# Side-chain replacements in a minibinder against a DUF3077 protein

The target is a DUF3077 domain-containing protein from Pseudomonas soli, or possibly one domain of it.

Target sequence: MTKGLPDPPHSPCCATYTFGTCNNHHAPIFTVRPGVFAEDALVHAIQLVQQVYQATTLSREEVQGDARRMLGGAQLSLEMIEALLNKVLDGLVLLPTNPPAPDRPGRLEKPIRREDFS

Starting design: SDEESEEFREVFKQFFRVLLEFIRSIVNAVGVGNEDLEALIDFLLDDDNQEGFFEFLADNDDDLDGEDIFEALFEILAEAKSSS

The two are predicted to dock like this:
Amino acid sequence: MTKGLPDPPHSPCCATYTFGTCNNHHAPIFTVRPGVFAEDALVHAIQLVQQVYQATTLSREEVQGDARRMLGGAQLSLEMIEALLNKVLDGLVLLPTNPPAPDRPGRLEKPIRREDFS
Amino acid sequence: SDEESEEFREVFKQFFRVLLEFIRSIVNAVGVGNEDLEALIDFLLDDDNQEGFFEFLADNDDDLDGEDIFEALFEILAEAKSSS
Repeated sequence: MTKGLPDPPHSPCCATYTFGTCNNHHAPIFTVRPGVFAEDALVHAIQLVQQVYQATTLSREEVQGDARRMLGGAQLSLEMIEALLNKVLDGLVLLPTNPPAPDRPGRLEKPIRREDFS
Repeated sequence: SDEESEEFREVFKQFFRVLLEFIRSIVNAVGVGNEDLEALIDFLLDDDNQEGFFEFLADNDDDLDGEDIFEALFEILAEAKSSS
């Protein structure tokens, strides 16, 4: 009679979402509260990334030279992180953009770039 | 100034690592990742790789988009594999 967790994509978070090691200086100090769905955690993370992106856009307009260049690079990395978050979220939502693989798996075939930017 | 740029880079690197650790923890817990996604996350969490990555982005921020970023990352990963 072992009827465990039947649906991982809809299972509540059980504190397996731990992070914040400061580059492995210590054990993770953050977790998503138990009972939060992974989808909800990812959606909130995307919203926070978008807020930081907007703040850096405003700050970038106030700086010149090397600081402006660094903010631009940071913004580009945030765009990549948002794409990564959306890719993970798509994997949780039952195949929203996952085609029945008619294409060759020669490599990733950059499926991320099309799915990320829709 | 040089000092402000270095402090920003260090603060942003910590923020970036926290985001990647968060993503990795969810991917591991629910099993939705793939080989290339996991390799990308592990590569970016490595301190030695992050320095070159951020300089690359800073030097190319006007000409890159998400597609270009992922192409560049695959080339970096291929280069790293060939050196091991």

The starting design is an 84-residue helical minibinder. Its first helix lays Phe8, Phe12, Phe16, Phe22, Ile23 and Ile26 along a largely hydrophobic surface of the target, running from Met70 and Ala74 past Ile81 to Leu42. Binder Glu21 hydrogen bonds to a target loop at Gly20 and Thr21. The third and fourth helices cover target Leu76 and Met80, with salt bridges to target Arg60 and Arg69 nearby.

All complexes described here are computer models, so every binding outcome is a prediction rather than a measurement. Each trial makes replacements in the reference, the best design up to that point, and is compared with it.

1. With I23Q + N34Q + F74V, predicted binding is far weaker, and no reliable bound arrangement emerges. Only binder Ile23 had steady contacts, against target Ile81, Leu84 and Leu85. A polar amide probably suits that hydrophobic patch poorly, although losing binder Phe74 could also disturb the fold.

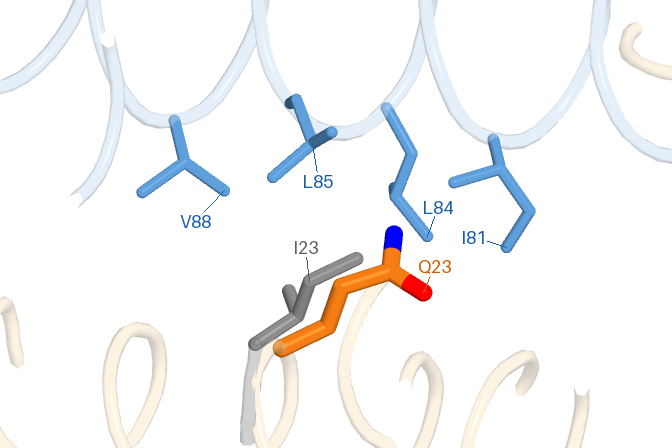
I23Q overlaid on the reference pose near target Ile81, Leu84, Leu85 and Val88, with the old side chain gray, the new one orange and target residues blue. These views use one predicted model apiece and draw its polar contacts as dashes; the discussion ignores those that don't recur across predictions.

2. S5R + I23R + A29M also gives far weaker predicted binding, with no dependable pose. In the reference, binder Ser5 hydrogen bonds to target Asp66 and binder Ala29 touches target Tyr17. Arginine at 23 would bring a charge into the same nonpolar patch, a plausible cause that this trial does not isolate.

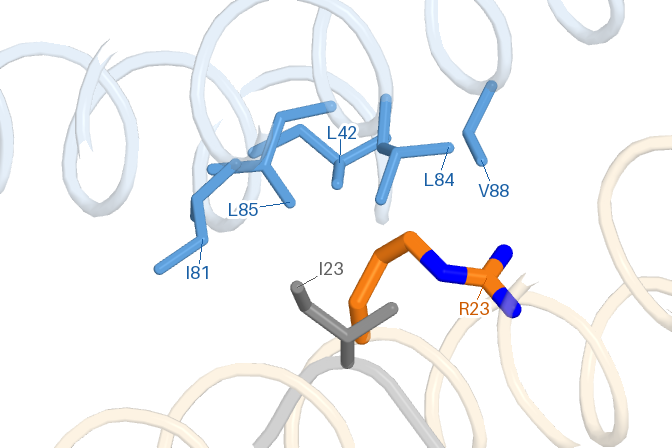
I23R beside target Leu42, Ile81, Leu84, Leu85 and Val88.

3. Predicted binding is much weaker for S5D + I26F, and the binder's placement is again uncertain. Aspartate at 5 could repel target Asp66, while a phenyl ring may be too bulky where binder Ile26 met target Leu42. Either or both could be responsible.

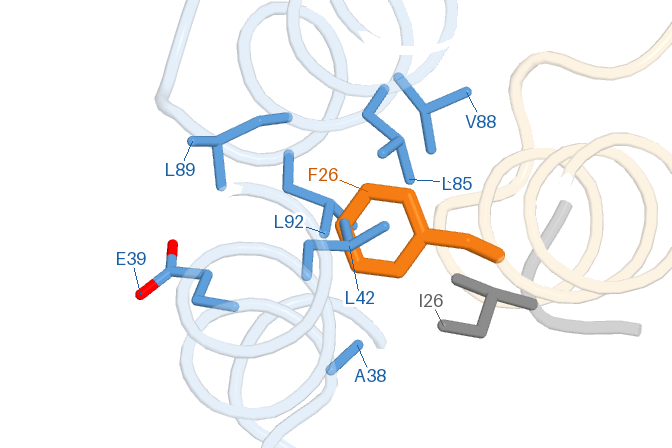
I26F overlaid on the reference pose near target Ala38, Leu42, Val88 and Leu92.

4. I26V alone makes predicted binding weaker. The valine still reaches target Leu42, but elsewhere binder Leu64 leaves target Leu76. One carbon fewer may loosen the packing in this setting, though the local contacts offer little explanation.

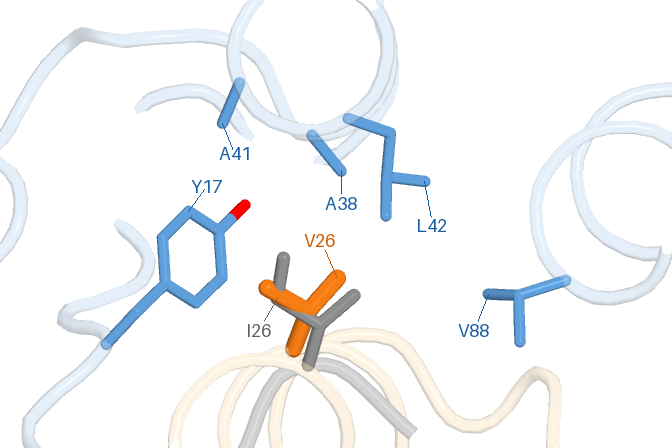
I26V with target Tyr17, Ala38, Ala41, Leu42 and Val88.

5. For E21K + I26L + L37E, predicted binding is far weaker and the model finds no convincing pose. Binder Glu21 had hydrogen bonded to target Gly20 and Thr21, which lysine cannot do as an acceptor. Glutamate at 37 puts a charge where leucine lay against target Leu84, and leucine at 26 changes the shape facing target Leu42. These effects cannot be separated.

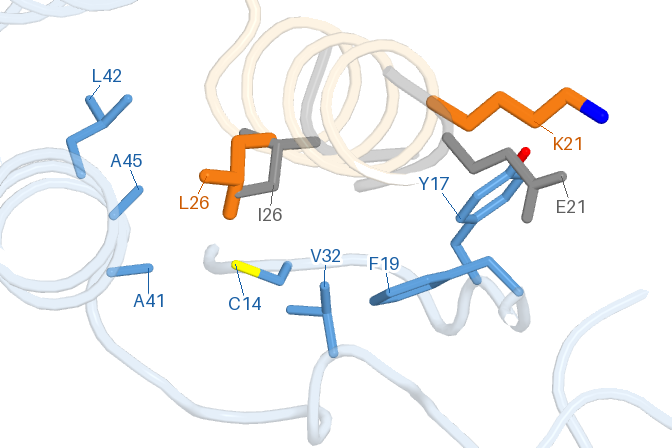
I26L and E21K near target Tyr17, Phe19, Val32 and Leu42.

6. I26S leads to weaker predicted binding. The small, polar serine gives up target Leu42 and only grazes target Val32, Ala41 and Ala45. The binder shifts, and its Phe16 comes away from target Ser77 and Met80. Position 26 appears to need some hydrophobic bulk.

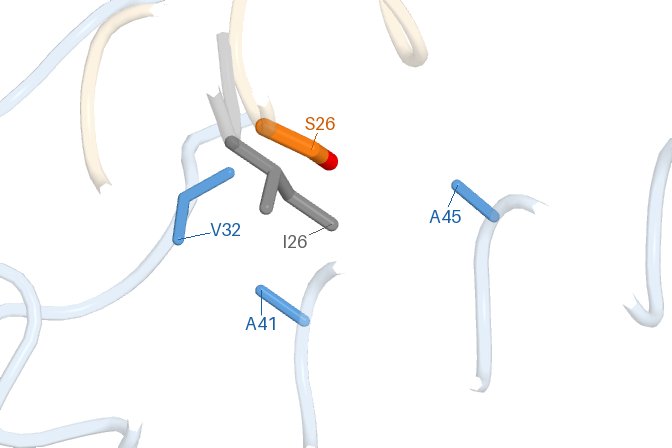
I26S near target Val32, Ala41 and Ala45, with the old binder overlaid on the new pose.

7. The pair F22L + I26L is predicted to bind more weakly. Binder Phe22 spanned target Phe19, Val32, Ala41 and Ala45, whereas leucine keeps only Phe19. Binder Leu26 adds target Ala41 to its Leu42 contact, but the pose moves and binder Glu21 loses its hydrogen bonds to target Thr21. The two leucines seem to fill this region less well. The starting design remains the reference.

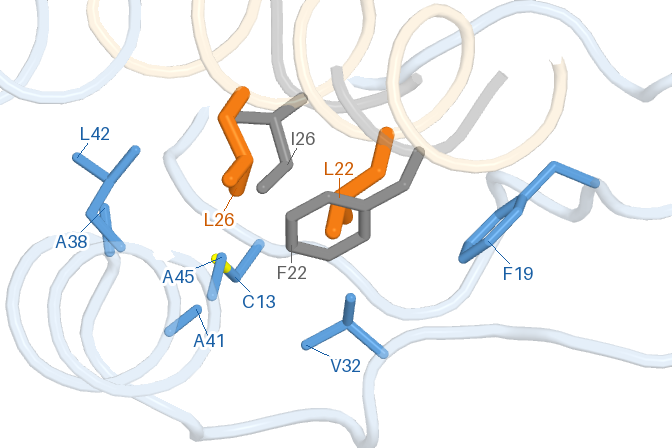
F22L and I26L among target Phe19, Val32, Ala41, Leu42 and Ala45.

8. R17T + L19I leaves predicted binding about the same. Threonine at 17 scarcely reaches target Asn23, which the arginine lay against. The side chain at 19 switches from target Val49 to Ile81 as binder Leu20 loses Ile81, so one hydrophobic contact may stand in for another. Neither replacement is kept.

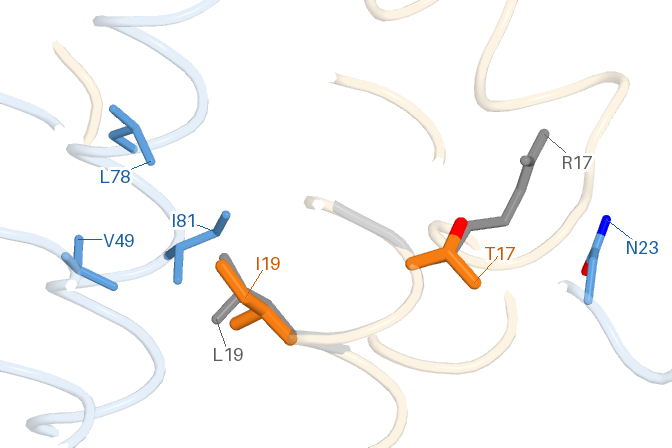
R17T and L19I with target Asn23, Val49, Leu78 and Ile81.

9. With G66K, predicted binding is stronger. Binder Gly66, in the fourth helix, made no steady contact. Lysine lays its carbon chain against target Leu76 and Glu79 and forms a salt bridge with Glu79. The pose shifts, exchanging some contacts along the first helix. Added packing and complementary charge probably account for the gain, and this variant becomes the reference.

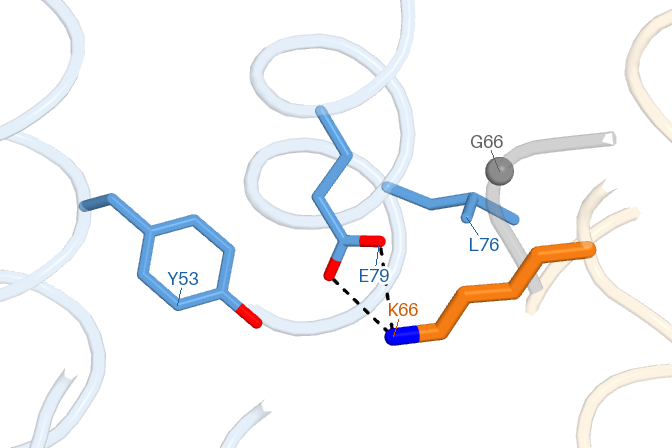
G66K near target Tyr53, Leu76 and Glu79, with the old binder overlaid on the new pose.

10. F12R + S25Y + D61Q produces little change in predicted binding. Arginine at 12 retains target Ala74 but loses Thr56, Met70 and Leu71. Binder Tyr25 adds hydrogen bonds to target Thr31 and the backbone of Cys14 and Val32. Binder Gln61 bonds to target Arg60 and the backbone of Arg69, where aspartate had no steady partner. Gains and losses may cancel in the shifted pose, and the reference stands.

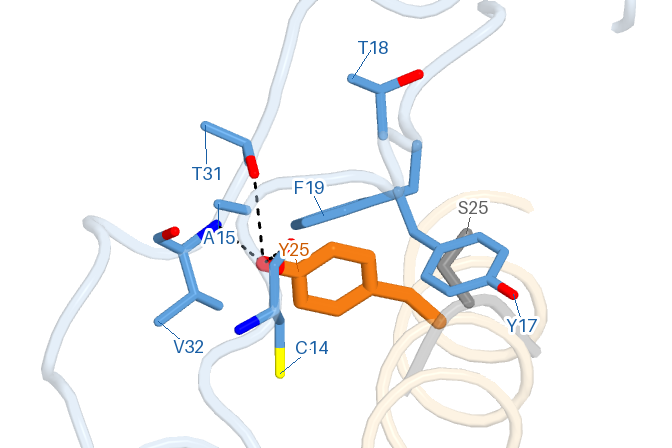
S25Y near target Cys14, Tyr17, Phe19, Thr31 and Val32, with the old binder overlaid on the new pose.

11. Predicted binding is stronger with V30T + A58V + D61N. Binder residue 30 moves from target Ala38 and Leu42 to Leu92. Valine at 58 rests on target Arg69 and Met70, where alanine only brushed Arg69. Asparagine at 61 hydrogen bonds to the backbone of target Arg69 and fits against Gly72, Gly73 and Leu76. The pose shifts, bringing binder Phe12 onto target Ser77 and Leu78. A closer fit of the third helix is a likely contributor, but the credit belongs to the set, and all three enter the reference.

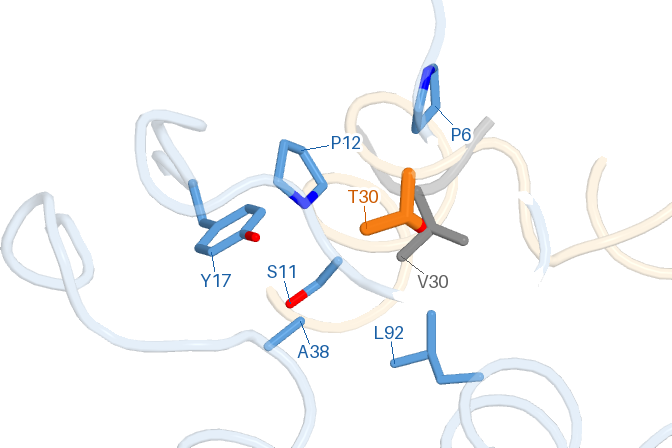
V30T near target Tyr17, Ala38 and Leu92, with the old binder overlaid on the new pose.

12. After L20M + N61Q, predicted binding is essentially unchanged. Binder residue 20 trades target Ile81 for Leu84. The longer amide at 61 preserves the hydrogen bond to the target Arg69 backbone and the Gly72 contact, but loses Gly73 and Leu76. Binder Asp62 also loses its salt bridge to target Arg60, while the backbone of binder Val58 gains a bond to Arg69. Either amide seems workable, and the reference is retained.

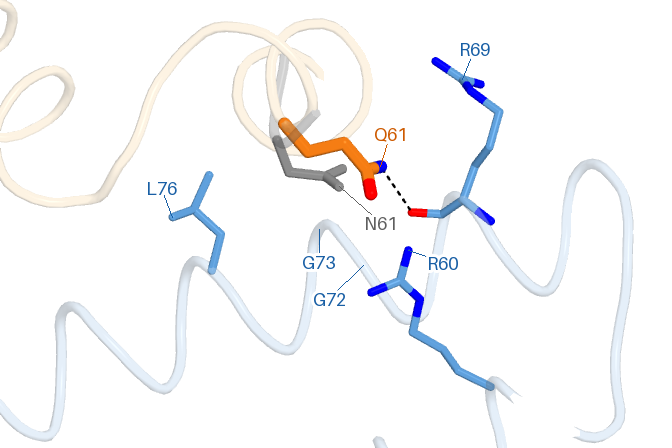
N61Q with target Arg60, Arg69, Gly72, Gly73 and Leu76.

13. F22L + I26V gives stronger predicted binding. Leucine at 22 keeps only target Leu42 from the broad surface that phenylalanine covered. Valine at 26 leaves target Tyr17, holds Leu42 and adds Ala38 and Leu92, while binder Phe15 gains target Leu48. The smaller pair may let the helix seat better. Both replacements appeared in variants with weaker predicted binding in trials 4 and 7, so their value seems to depend on each other or on the replacements adopted since. The pair is carried into the reference.

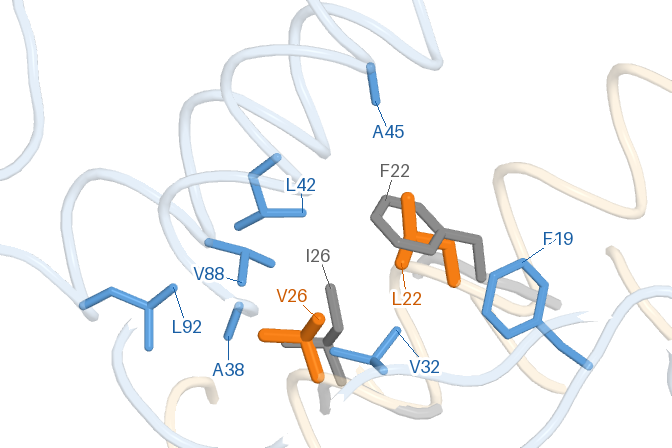
F22L and I26V among target Phe19, Ala38, Leu42, Val88 and Leu92.

14. F70M is predicted to bind more weakly. Methionine in the binder's fourth helix keeps target Met80 and Leu84 but loses Ala83. Although other binder residues gain contacts with Met80 and Leu84, the broad, rigid ring probably covers this patch better than a flexible chain does.

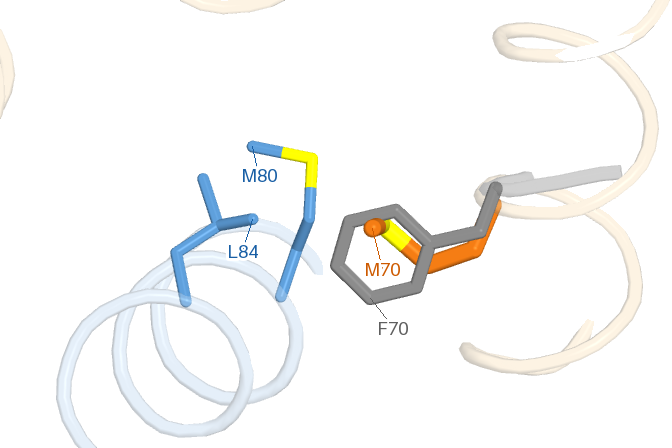
F70M against target Met80 and Leu84, with the old binder overlaid on the new pose.

15. E21K + V32T results in weaker predicted binding. Lysine at 21 loses both the packing against target Phe19 and the hydrogen bond to the Gly20 backbone. Binder Val32, in a loop, had touched target Val88, Gly91, Leu92 and Leu95, but the more polar threonine reaches only Leu92. The pose shifts, and either loss could explain the result.

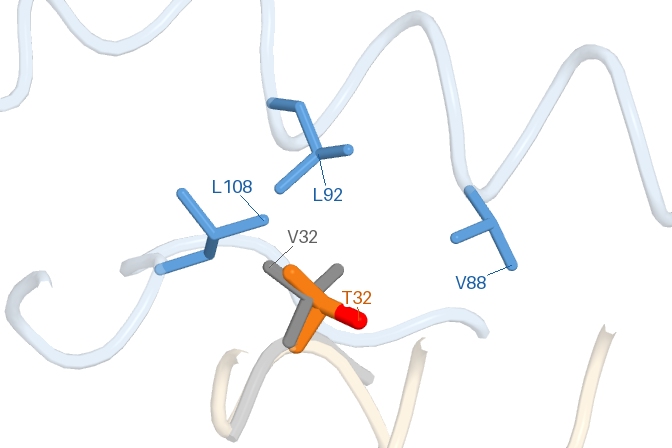
V32T near target Val88, Leu92 and Leu108, with the old binder overlaid on the new pose.

16. For V58L + K66Y, predicted binding is weaker. Leucine at 58 keeps target Met70 but loses Arg69. Tyrosine at 66 adds target Met80 to the lysine's contacts with Glu79 and Ala83, yet removes the positive charge beside Glu79. That charge may matter even though this reference shows no steady salt bridge there. Binder Ile23 also loses target Ile81, so the cause is uncertain.

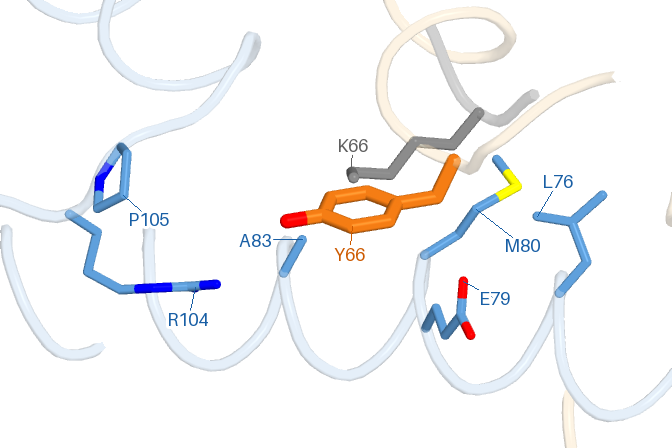
K66Y with target Leu76, Glu79, Met80 and Ala83.

17. S5A + F12M + V18E likewise makes predicted binding weaker. Alanine at 5 hardly reaches target Met70. Methionine at 12 retains target Ala74 and Leu78, exchanging Ser77 for Val52. Glutamate at 18 makes no steady contact where valine lay against target Phe19 and Phe30. A charge beside those rings is the likeliest liability, though it is not tested alone.

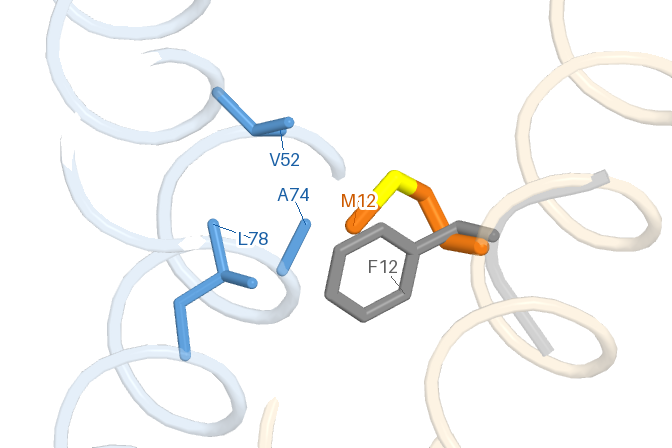
F12M near target Val52, Ala74 and Leu78, with the old binder overlaid on the new pose.

18. Q50L has no clear effect on predicted binding. Neither glutamine nor leucine at this third-helix position touches the target steadily. The pose shifts and binder Leu40 meets target Leu84, without evident benefit. The replacement is not kept.

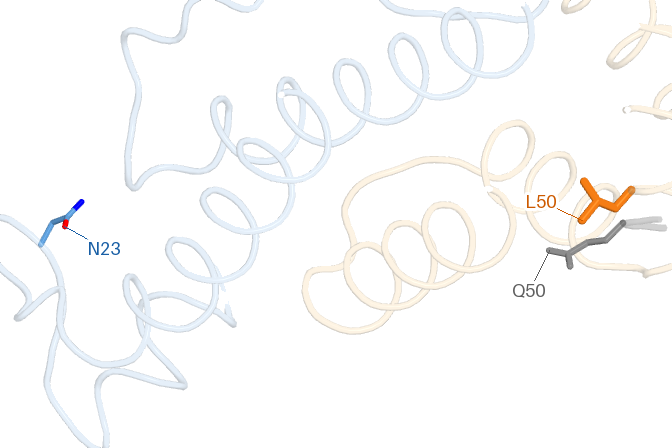
Q50L with target Asn23.

The best design overall is the reference from trial 13, carrying F22L + I26V + V30T + A58V + D61N + G66K. Its interface is modelled with confidence, and its predicted binding is far stronger than that of the starting design.

Final design: SDEESEEFREVFKQFFRVLLELIRSVVNATGVGNEDLEALIDFLLDDDNQEGFFEFLVDNNDDLDKEDIFEALFEILAEAKSSS

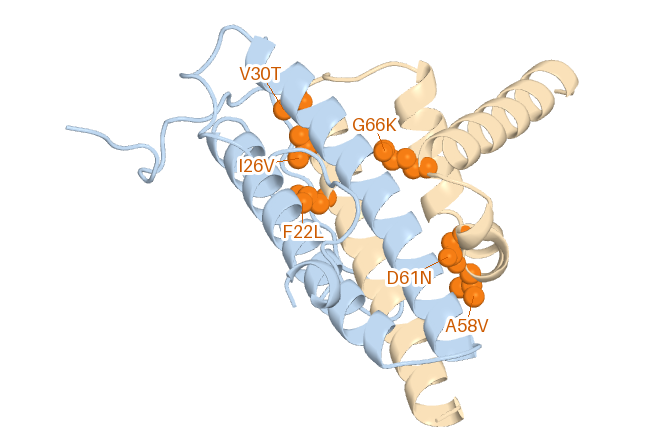
The whole final complex, with the target pale blue, the binder pale orange and side chains that differ from the start shown as orange spheres.

Against this target, the predictions favor a long hydrophobic face on the binder's first helix. Binder Phe8, Phe12, Phe15 and Phe16 cover the region around target Val52, Ala74, Leu78 and Ile81, with some apparent latitude at 12. Binder Ile23 meets target Ile81, Leu84 and Leu85, and binder Val32 meets Val88 and Leu92. At the target loop, binder Val18 and Glu21 supply packing against Phe19 and a backbone hydrogen bond to Gly20. Near target Leu42, shape and context appear to count for more than size, and the best design pairs leucine at 22 with valine at 26.

On the third and fourth helices, the predictions favor valine at 58 against target Arg69 and Met70, a neutral amide at 61 for the Arg69 backbone, lysine at 66 beside Glu79, and phenylalanine at 70 over Met80, Ala83 and Leu84. The preferences at 66 and 70 rest on single replacements, while those at 58 and 61 are inferred from combinations.

The predictions argue against serine at binder position 26 and methionine at 70. With less certainty, because other replacements accompanied them, they also disfavor polar or charged side chains at 18, 23, 32 and 37, lysine at 21, and an aromatic ring at 26.